How does a small protein cover a surface where exposed aromatic rings and hydrophobic side chains lie among acidic and basic groups? It must bury the former while leaving the charges with partners or water. That is the problem posed by this site, spread over the loops, strands and helices of an integron gene cassette protein from an uncultured Stenotrophomonas species.

Target sequence: MELTTEQLQTLRHMLGIDKPDERAPEPYRDHYCASRGDADLDELARIGAVRLYRQCEHYDWYCTTEAGRAAAIASHRKIRLPKPKRIYSMYLHIADVHCGLTFREFLTSPDYADARSAA

Starting 90-residue minibinder: GSSGRVIVDAQIYENKKRFPKFVSISSNMFSDSAELLEEKLRKLAEYLKSEFNARIKVEEVKRDGDFAAVSFRAIVPKEKAEEILERIRQ

Computed backbone of the complex, before any changes:
């Protein structure tokens, strides 16, 4: 399967791994909602990188195939940041969906020890 | 009335390397009644905040007349994931 830079960027976006940073490329979603008849998604589906999984009146919903997902993960560029910046980035990702989590709590609570170590 | 419903797709994504004690639940919700969808999301947000100190992160919203669709995720403790997933699907 040969994919263009733009096609790989779309697949990474679908998986939520589109930023070139230190984080391991662990997908946390797998979807894309496109207007009906989107040529880019039609082509990705034709080559076997995505599949259509739901339609409504004006939108088509796609997810990645195993092959498309593997290609996207392999294409992720890792940038090794200093550890303090990696830890802060980890905090921001958790705090985005955890109400009221302060950075001090993230640094000191046993609940986040694994996240800090994996940063 | 009582016409319309909310269709729910939801899936758990594990964070084996970085957040082993947490999982991400990713969901798409659809309804021919945007009002029903908004009410379901409001109730879900209250449930997640009160029970787990968590919130939803809305990633996409589509609206076409009365139709609405929302894509969102939540990061929740791994041991609570199935309980929360069941509630999302209600």
């Amino acid at each position: 399967m040969e994919l263009t830079t733009e096609q790989l960027q779309t697949l990474r976006h679908m998986l939520g791994i589109d930023k070139p940073d230190e984080r391991a490329p662990e997908p946390y979603r797998d979807h894309y909602c496109a207007s009906r008849g989107d040529a880019d998604l039609d082509e990705l589906a034709r080559i076997g990188a995505v599949r259509l999984y739901r339609q409504c009146e004006h939108y088509d919903w796609y997810c990645t195939t195993e092959a498309g997902r593997a290609a996207a993960i392999a294409s992720h560029r890792k940038i090794r940041l200093p550890k303090p910046k990696r830890i802060y980035s980890m905090y921001l990702h958790i705090a985005d969906v955890h109400c009221g989590l302060t950075f001090r709590e993230f640094l000191t609570s046993p609940d986040y020890a694994d996240a800090r170590s994996a940063a | 009335g009582s016409s319309g419903r909310v269709i729910v797709d939801a899936q758990i994504y594990e964070n084996k390397k970085r957040f082993p004690k947490f999982v991400s639940i990713s969901s798409n919700m659809f309804s021919d009644s945007a009002e029903l969808l908004e009410e379901k999301l409001r109730k879900l947000a209250e449930y997640l905040k009160s029970e787990f100190n968590a919130r939803i992160k809305v990633e996409e919203v589509k609206r076409d007349g009365d139709f609405a669709a929302v894509s969102f995720r939540a990061i929740v403790p791994k041991e609570k994931a199935e309980e929360i997933l069941e509630r999302i699907r209600q």

All structures and changes in binding here come from computation, not experiment. Each mutant is made from the current lead, the best binder so far, and its mutations carry forward only if it takes that place.

Q: Binder I7, on strand 1, grazes target R54, while F30, on strand 2, rests against target R54 and W61. What does I7->S + F30->M do?

A: Predicted affinity rises, and this mutant becomes the current lead. S7 hydrogen-bonds to target R54, and M30 lies against target R54 and C56. A small polar residue may suit the arginine, but either mutation could be responsible.

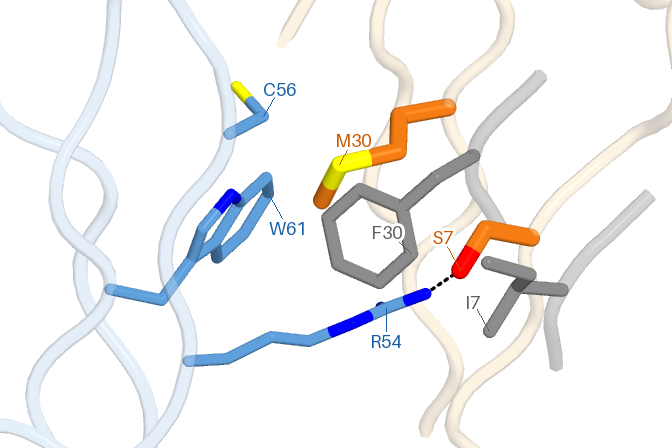
I7->S + F30->M near target R54, C56 and W61, with old side chains gray, new ones orange and target residues blue. These views use one predicted model apiece and draw its polar contacts as dashes; the text goes by what most predictions agree on, which may be fewer bonds.

Q: Binder M30 touches target R54 and C56, and E60, on strand 3, skims the target around C33. How does M30->P + E60->M fare?

A: The modelled interface deteriorates sharply. P30 keeps both neighbours and adds target W61, and M60 meets target C33, so these contacts do not explain it. Proline, lacking a backbone NH, may disturb the strand.

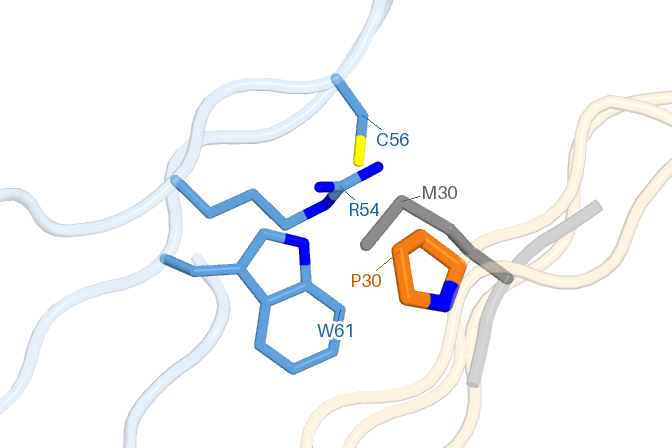
M30->P beside target R54, C56 and W61.

Q: Binder Y13, on strand 1, lies along target Y28, R29 and D30, hydrogen-bonding to the D30 backbone. Binder F67, on strand 4, contacts target C56, H58 and Y59. What follows from Y13->E + F67->Y?

A: Predicted affinity falls steeply, and no reliable binding arrangement emerges. Replacing a ring with a negative charge beside target D30 is a plausible cause, though Y67 may contribute.

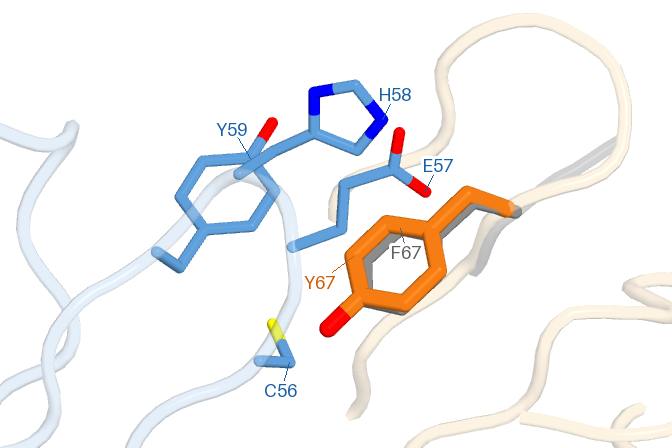
F67->Y laid onto the earlier pose, near target C56, H58 and Y59.

Q: What about Y13->N alone, at that same contact with target Y28, R29 and D30?

A: This mutant is predicted to bind far worse and cannot be placed with confidence. Asparagine is neutral, so the loss of tyrosine's broad ring and reach appears damaging even without added charge.

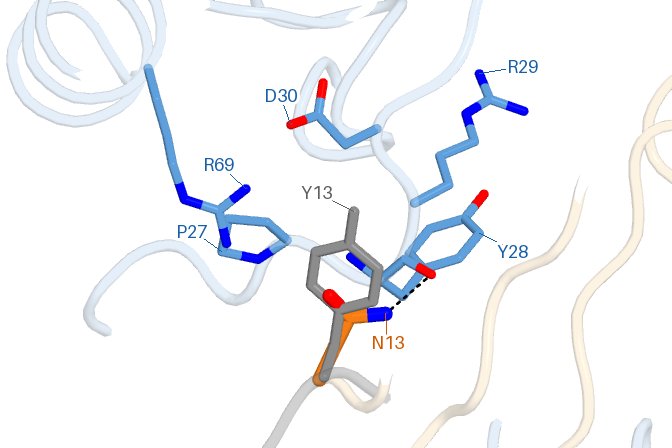
Y13->N beside target Y28, R29 and D30.

Q: Binder loop residue P20 touches target D114, and E59, on strand 3, forms a salt bridge with target R29. What comes of P20->T + E59->A?

A: Predicted affinity is much lower, with the binder's position uncertain. Alanine cannot pair with arginine, and losing proline may loosen the loop; the effects are not separated.

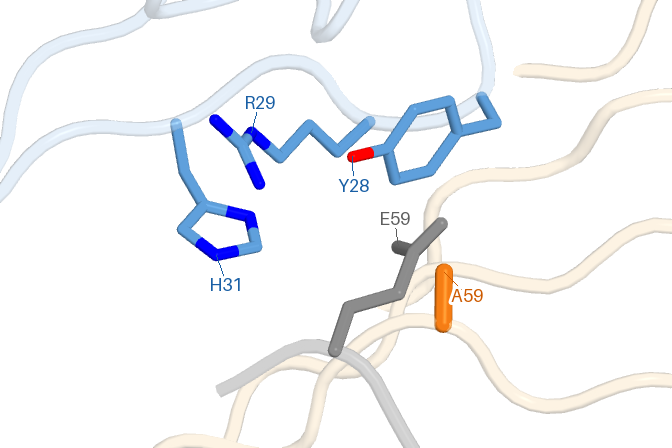
E59->A near target Y28, R29 and H31.

Q: Binder loop residue N53 hydrogen-bonds to the backbone of target C99, and K57, on strand 3, lies against target D96. How does N53->Y + K57->F compare?

A: Predicted affinity decreases greatly, leaving no trustworthy model of the complex. Large rings may be poor partners for exposed backbone and a carboxylate.

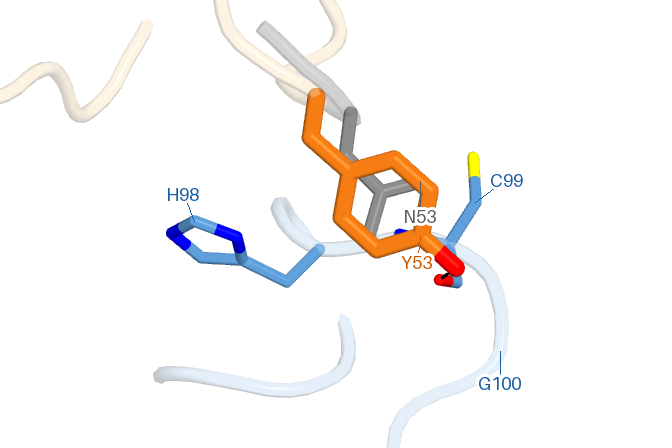
N53->Y beside target H98, C99 and G100.

Q: Binder loop residue R18 pairs with target D21 and touches target M90, while F22, on strand 2, meets target Y112. What happens with R18->N + F22->Q?

A: The mutant is predicted to bind much worse, and its placement is unresolved. Giving up the salt bridge, the aromatic contact or both could account for this.

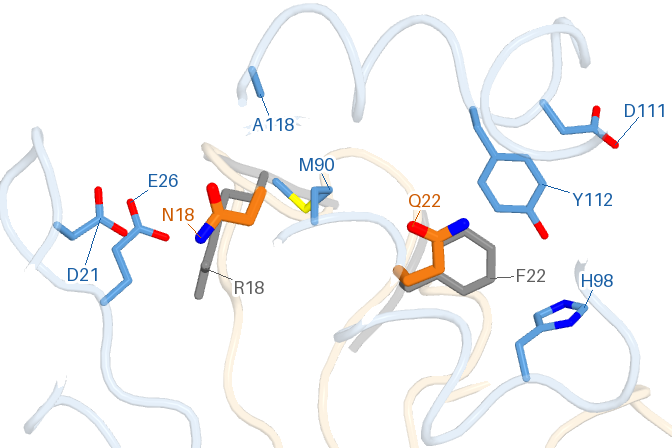
R18->N + F22->Q with target D21, M90 and Y112.

Q: Binder N28, on strand 2, hydrogen-bonds to target Y53 and R54 and touches target W61. Binder loop residue A54 brushes target V97 and C99. What does N28->W + A54->W do?

A: The modelled interface deteriorates. W28 contacts target H31, C33 and W61, hydrogen-bonding to the histidine, and W54 reaches target V97 and H98. The added bulk perhaps fails to repay the loss of asparagine's hydrogen bonds.

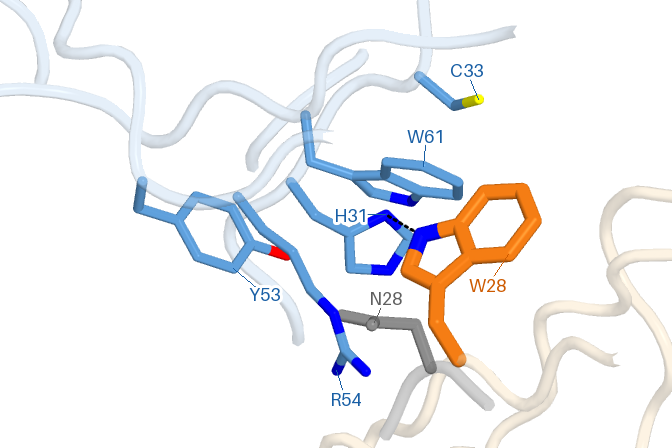
N28->W among target H31, C33, Y53, R54 and W61.

Q: Binder D9, on strand 1, sits against target R54, as binder K57 does against target D96. What is the effect of D9->S + K57->N?

A: Predicted affinity falls a long way, and no dependable pose is found. Each mutation removes a charge facing its opposite, which probably weakens electrostatic attraction.

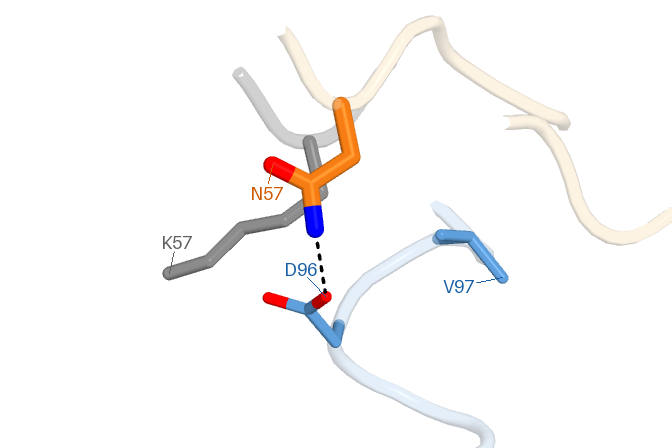
K57->N near target D96 and V97.

Q: In the binder's loops, K17 makes a backbone hydrogen bond to target E26, and R55 hydrogen-bonds along the target backbone from A95 to H98. How does K17->Y + R55->T fare?

A: It is predicted to bind far worse, with no convincing docked structure. Threonine is probably too short to reproduce arginine's network, though the pair leaves the blame undivided.

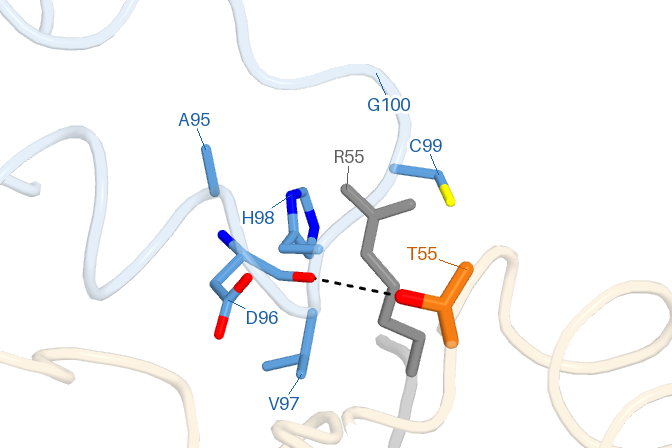
R55->T beside target A95 through G100.

Q: And K17->Y by itself, replacing the lysine that rests on target E26?

A: Predicted affinity is lower. Y17 touches target E22 and E26, but binder residues 16 and 17 lose their backbone hydrogen bonds to E26. The milder decline suggests that R55->T added harm of its own.

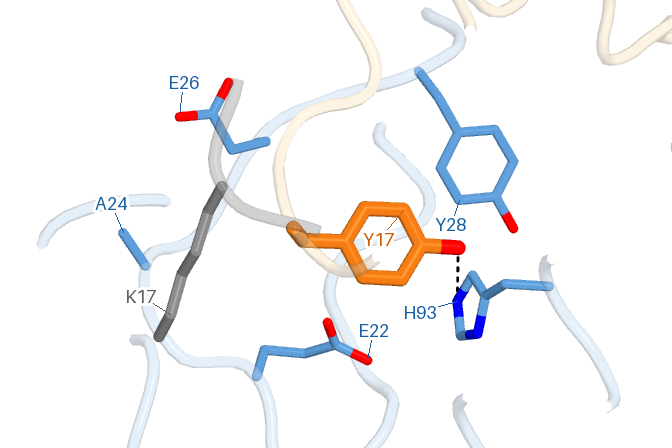
K17->Y near target E22 and E26, with the old binder laid onto the new pose.

Q: Binder R73, on strand 4, leans on target Y28 and forms a salt bridge with target D96. What does R73->Q change?

A: Predicted affinity decreases. Q73 retains the contact with target Y28 but not the salt bridge, suggesting that arginine's charge or length matters here.

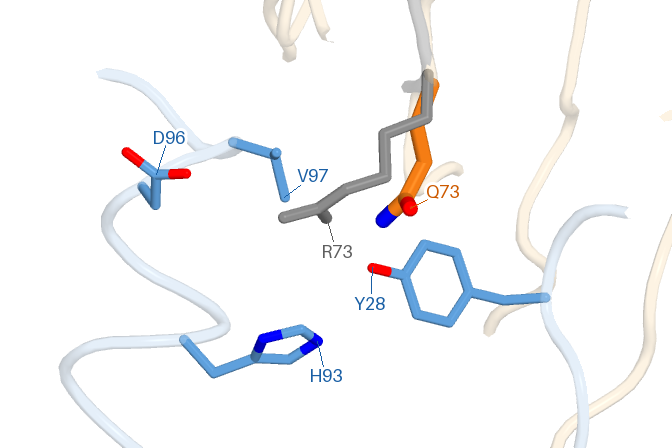
R73->Q with target Y28, H93 and D96.

Q: Binder loop residue N15 makes only glancing contact with target E26. What results from N15->Y?

A: The modelled interface improves, making this the current lead. Y15 settles against target Y28 and H93 and hydrogen-bonds to the histidine. Tyrosine seems to reach an aromatic patch that asparagine could not, offering both a ring and a polar tip.

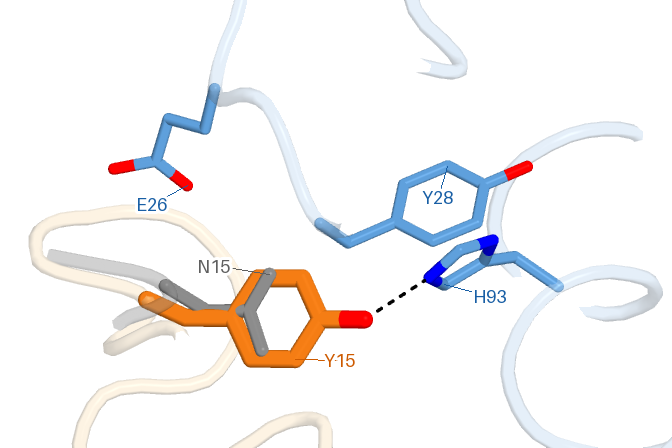
N15->Y with target E26, Y28 and H93.

Q: Binder M30 now touches target R54, C56 and W61, and binder E59 still pairs with target R29. How does M30->F + E59->R compare?

A: Predicted affinity is far lower, and the pose becomes unreliable. The likelier cause is the charge reversal, which would set arginine against arginine.

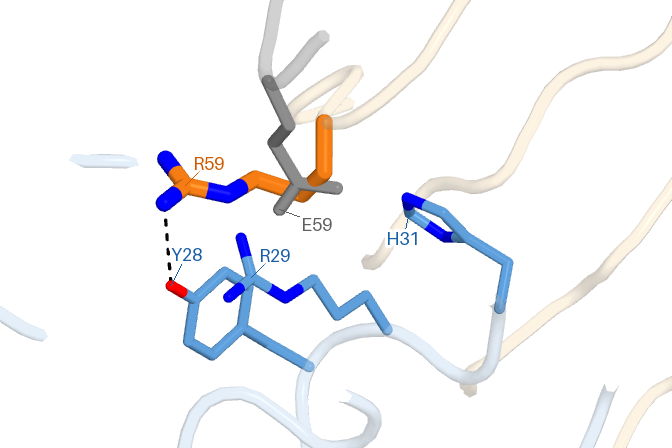
E59->R near target Y28, R29 and H31.

Q: With Y15 in place, binder K17 still bonds through its backbone to target E26. What does K17->Y do in this setting?

A: Again predicted affinity falls. Y17 keeps the hydrogen bond and touches target A24 and E26, but binder Y15 no longer lies against target H93. Lysine may simply suit this acidic neighbourhood better.

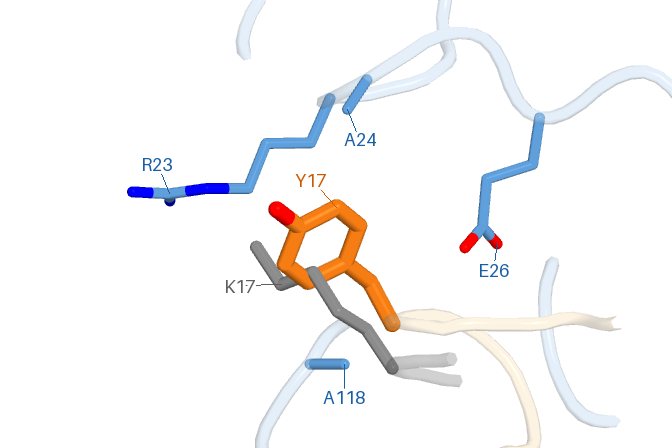
K17->Y beside target R23, A24 and E26.

Q: Binder M30 contacts target R54, C56 and W61, and binder R55 hydrogen-bonds to the backbone of target A95, D96 and V97. What follows from M30->F + R55->E?

A: The mutant is predicted to bind worse. F30 keeps the same neighbours, while E55 holds the backbone pairing with target V97 but loses the other bonds. Glutamate's side chain cannot donate hydrogen bonds to carbonyls, which may explain the decline.

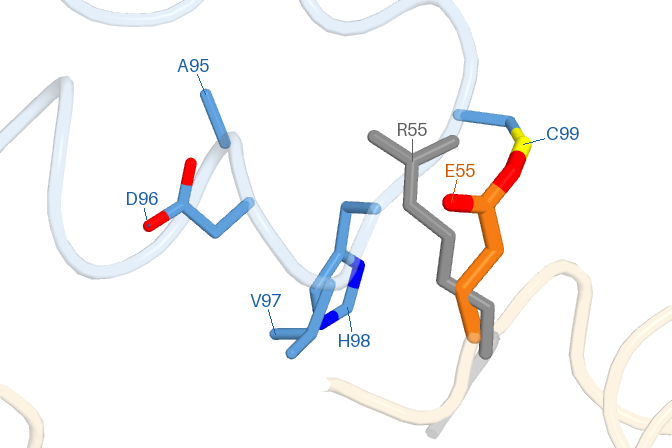
R55->E along target A95 through C99.

Q: Binder K17 bonds to target E26, and binder E59 pairs with target R29. What happens with K17->Y + E59->R?

A: The modelled interface deteriorates severely, and the binder shifts. Y17 now meets target R23, M90 and A118, and R59 meets target Y28. Repulsion from target R29 may help drive the move.

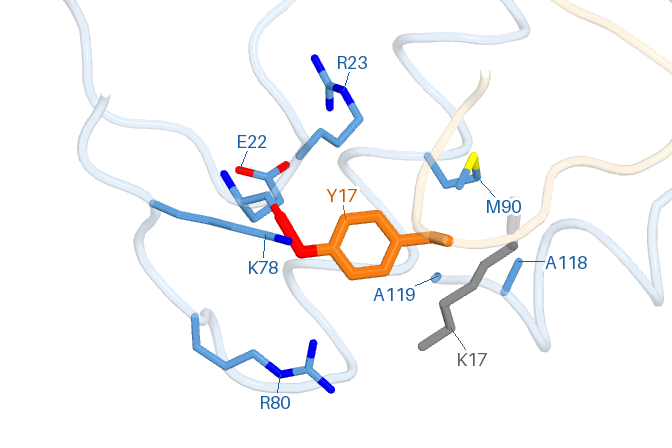
K17->Y near target R23, M90 and A118, with the old binder laid onto the new pose.

Q: Binder M30 rests on target R54, C56 and W61, and I75, on strand 4, on target H93, I94 and V97. What does M30->F + I75->F do?

A: Predicted affinity increases, and this becomes the current lead. F30 keeps the same partners, and F75 covers target I94 and V97. At target R54, binder S7 loses its hydrogen bonds while binder D9 gains a salt bridge. F75 may fill its hydrophobic patch better, but neither mutation is tested alone.

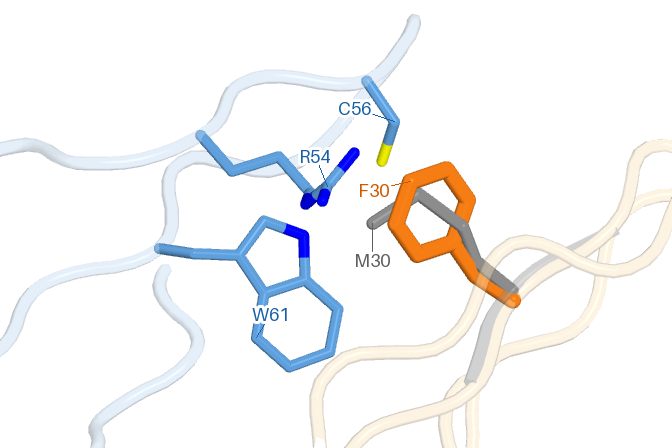
M30->F beside target R54, C56 and W61.

Q: Binder Y15 engages target Y28 and H93, while S71, on strand 4, scarcely reaches target H31 and W61. How does Y15->Q + S71->R fare?

A: Predicted affinity decreases sharply. Q15 leaves the aromatic patch for target E26, and R71 touches target H31 while approaching target R29. Lost ring contacts and charge repulsion are both plausible causes.

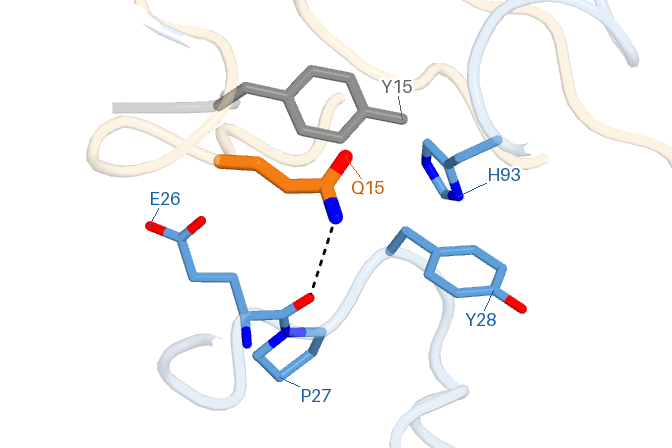
Y15->Q with target E26, Y28 and H93.

The best design overall carries I7->S + N15->Y + I75->F, with position 30 back to phenylalanine. It is predicted to bind far better than the start, and its interface is modelled with confidence.

Final sequence: GSSGRVSVDAQIYEYKKRFPKFVSISSNMFSDSAELLEEKLRKLAEYLKSEFNARIKVEEVKRDGDFAAVSFRAFVPKEKAEEILERIRQ

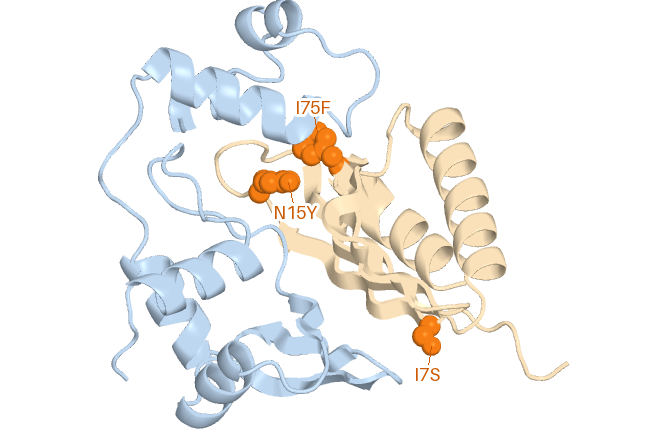
The final complex, with the target pale blue, the binder pale orange and side chains that differ from the start as orange spheres.

What the predictions favor most clearly is tyrosine at binder positions 13 and 15, against target Y28 to D30 and H93. Single mutations also support lysine over tyrosine at 17 and arginine over glutamine at 73, although binder R73 ends up on target Y28 and H93 without its salt bridge.

Paired mutations give less certain guidance. They favor hydrophobic side chains at binder position 30, near target W61, and at 75, over target I94 and V97. They also point to complementary charges, with binder D9, K57 and E59 facing target R54, D96 and R29 respectively, and to hydrogen-bonding side chains at binder N28, N53 and R55. The predictions argue against positive charge near target R29, proline at position 30, shrinking the two tyrosines, and trading well-paired polar residues for bulky rings.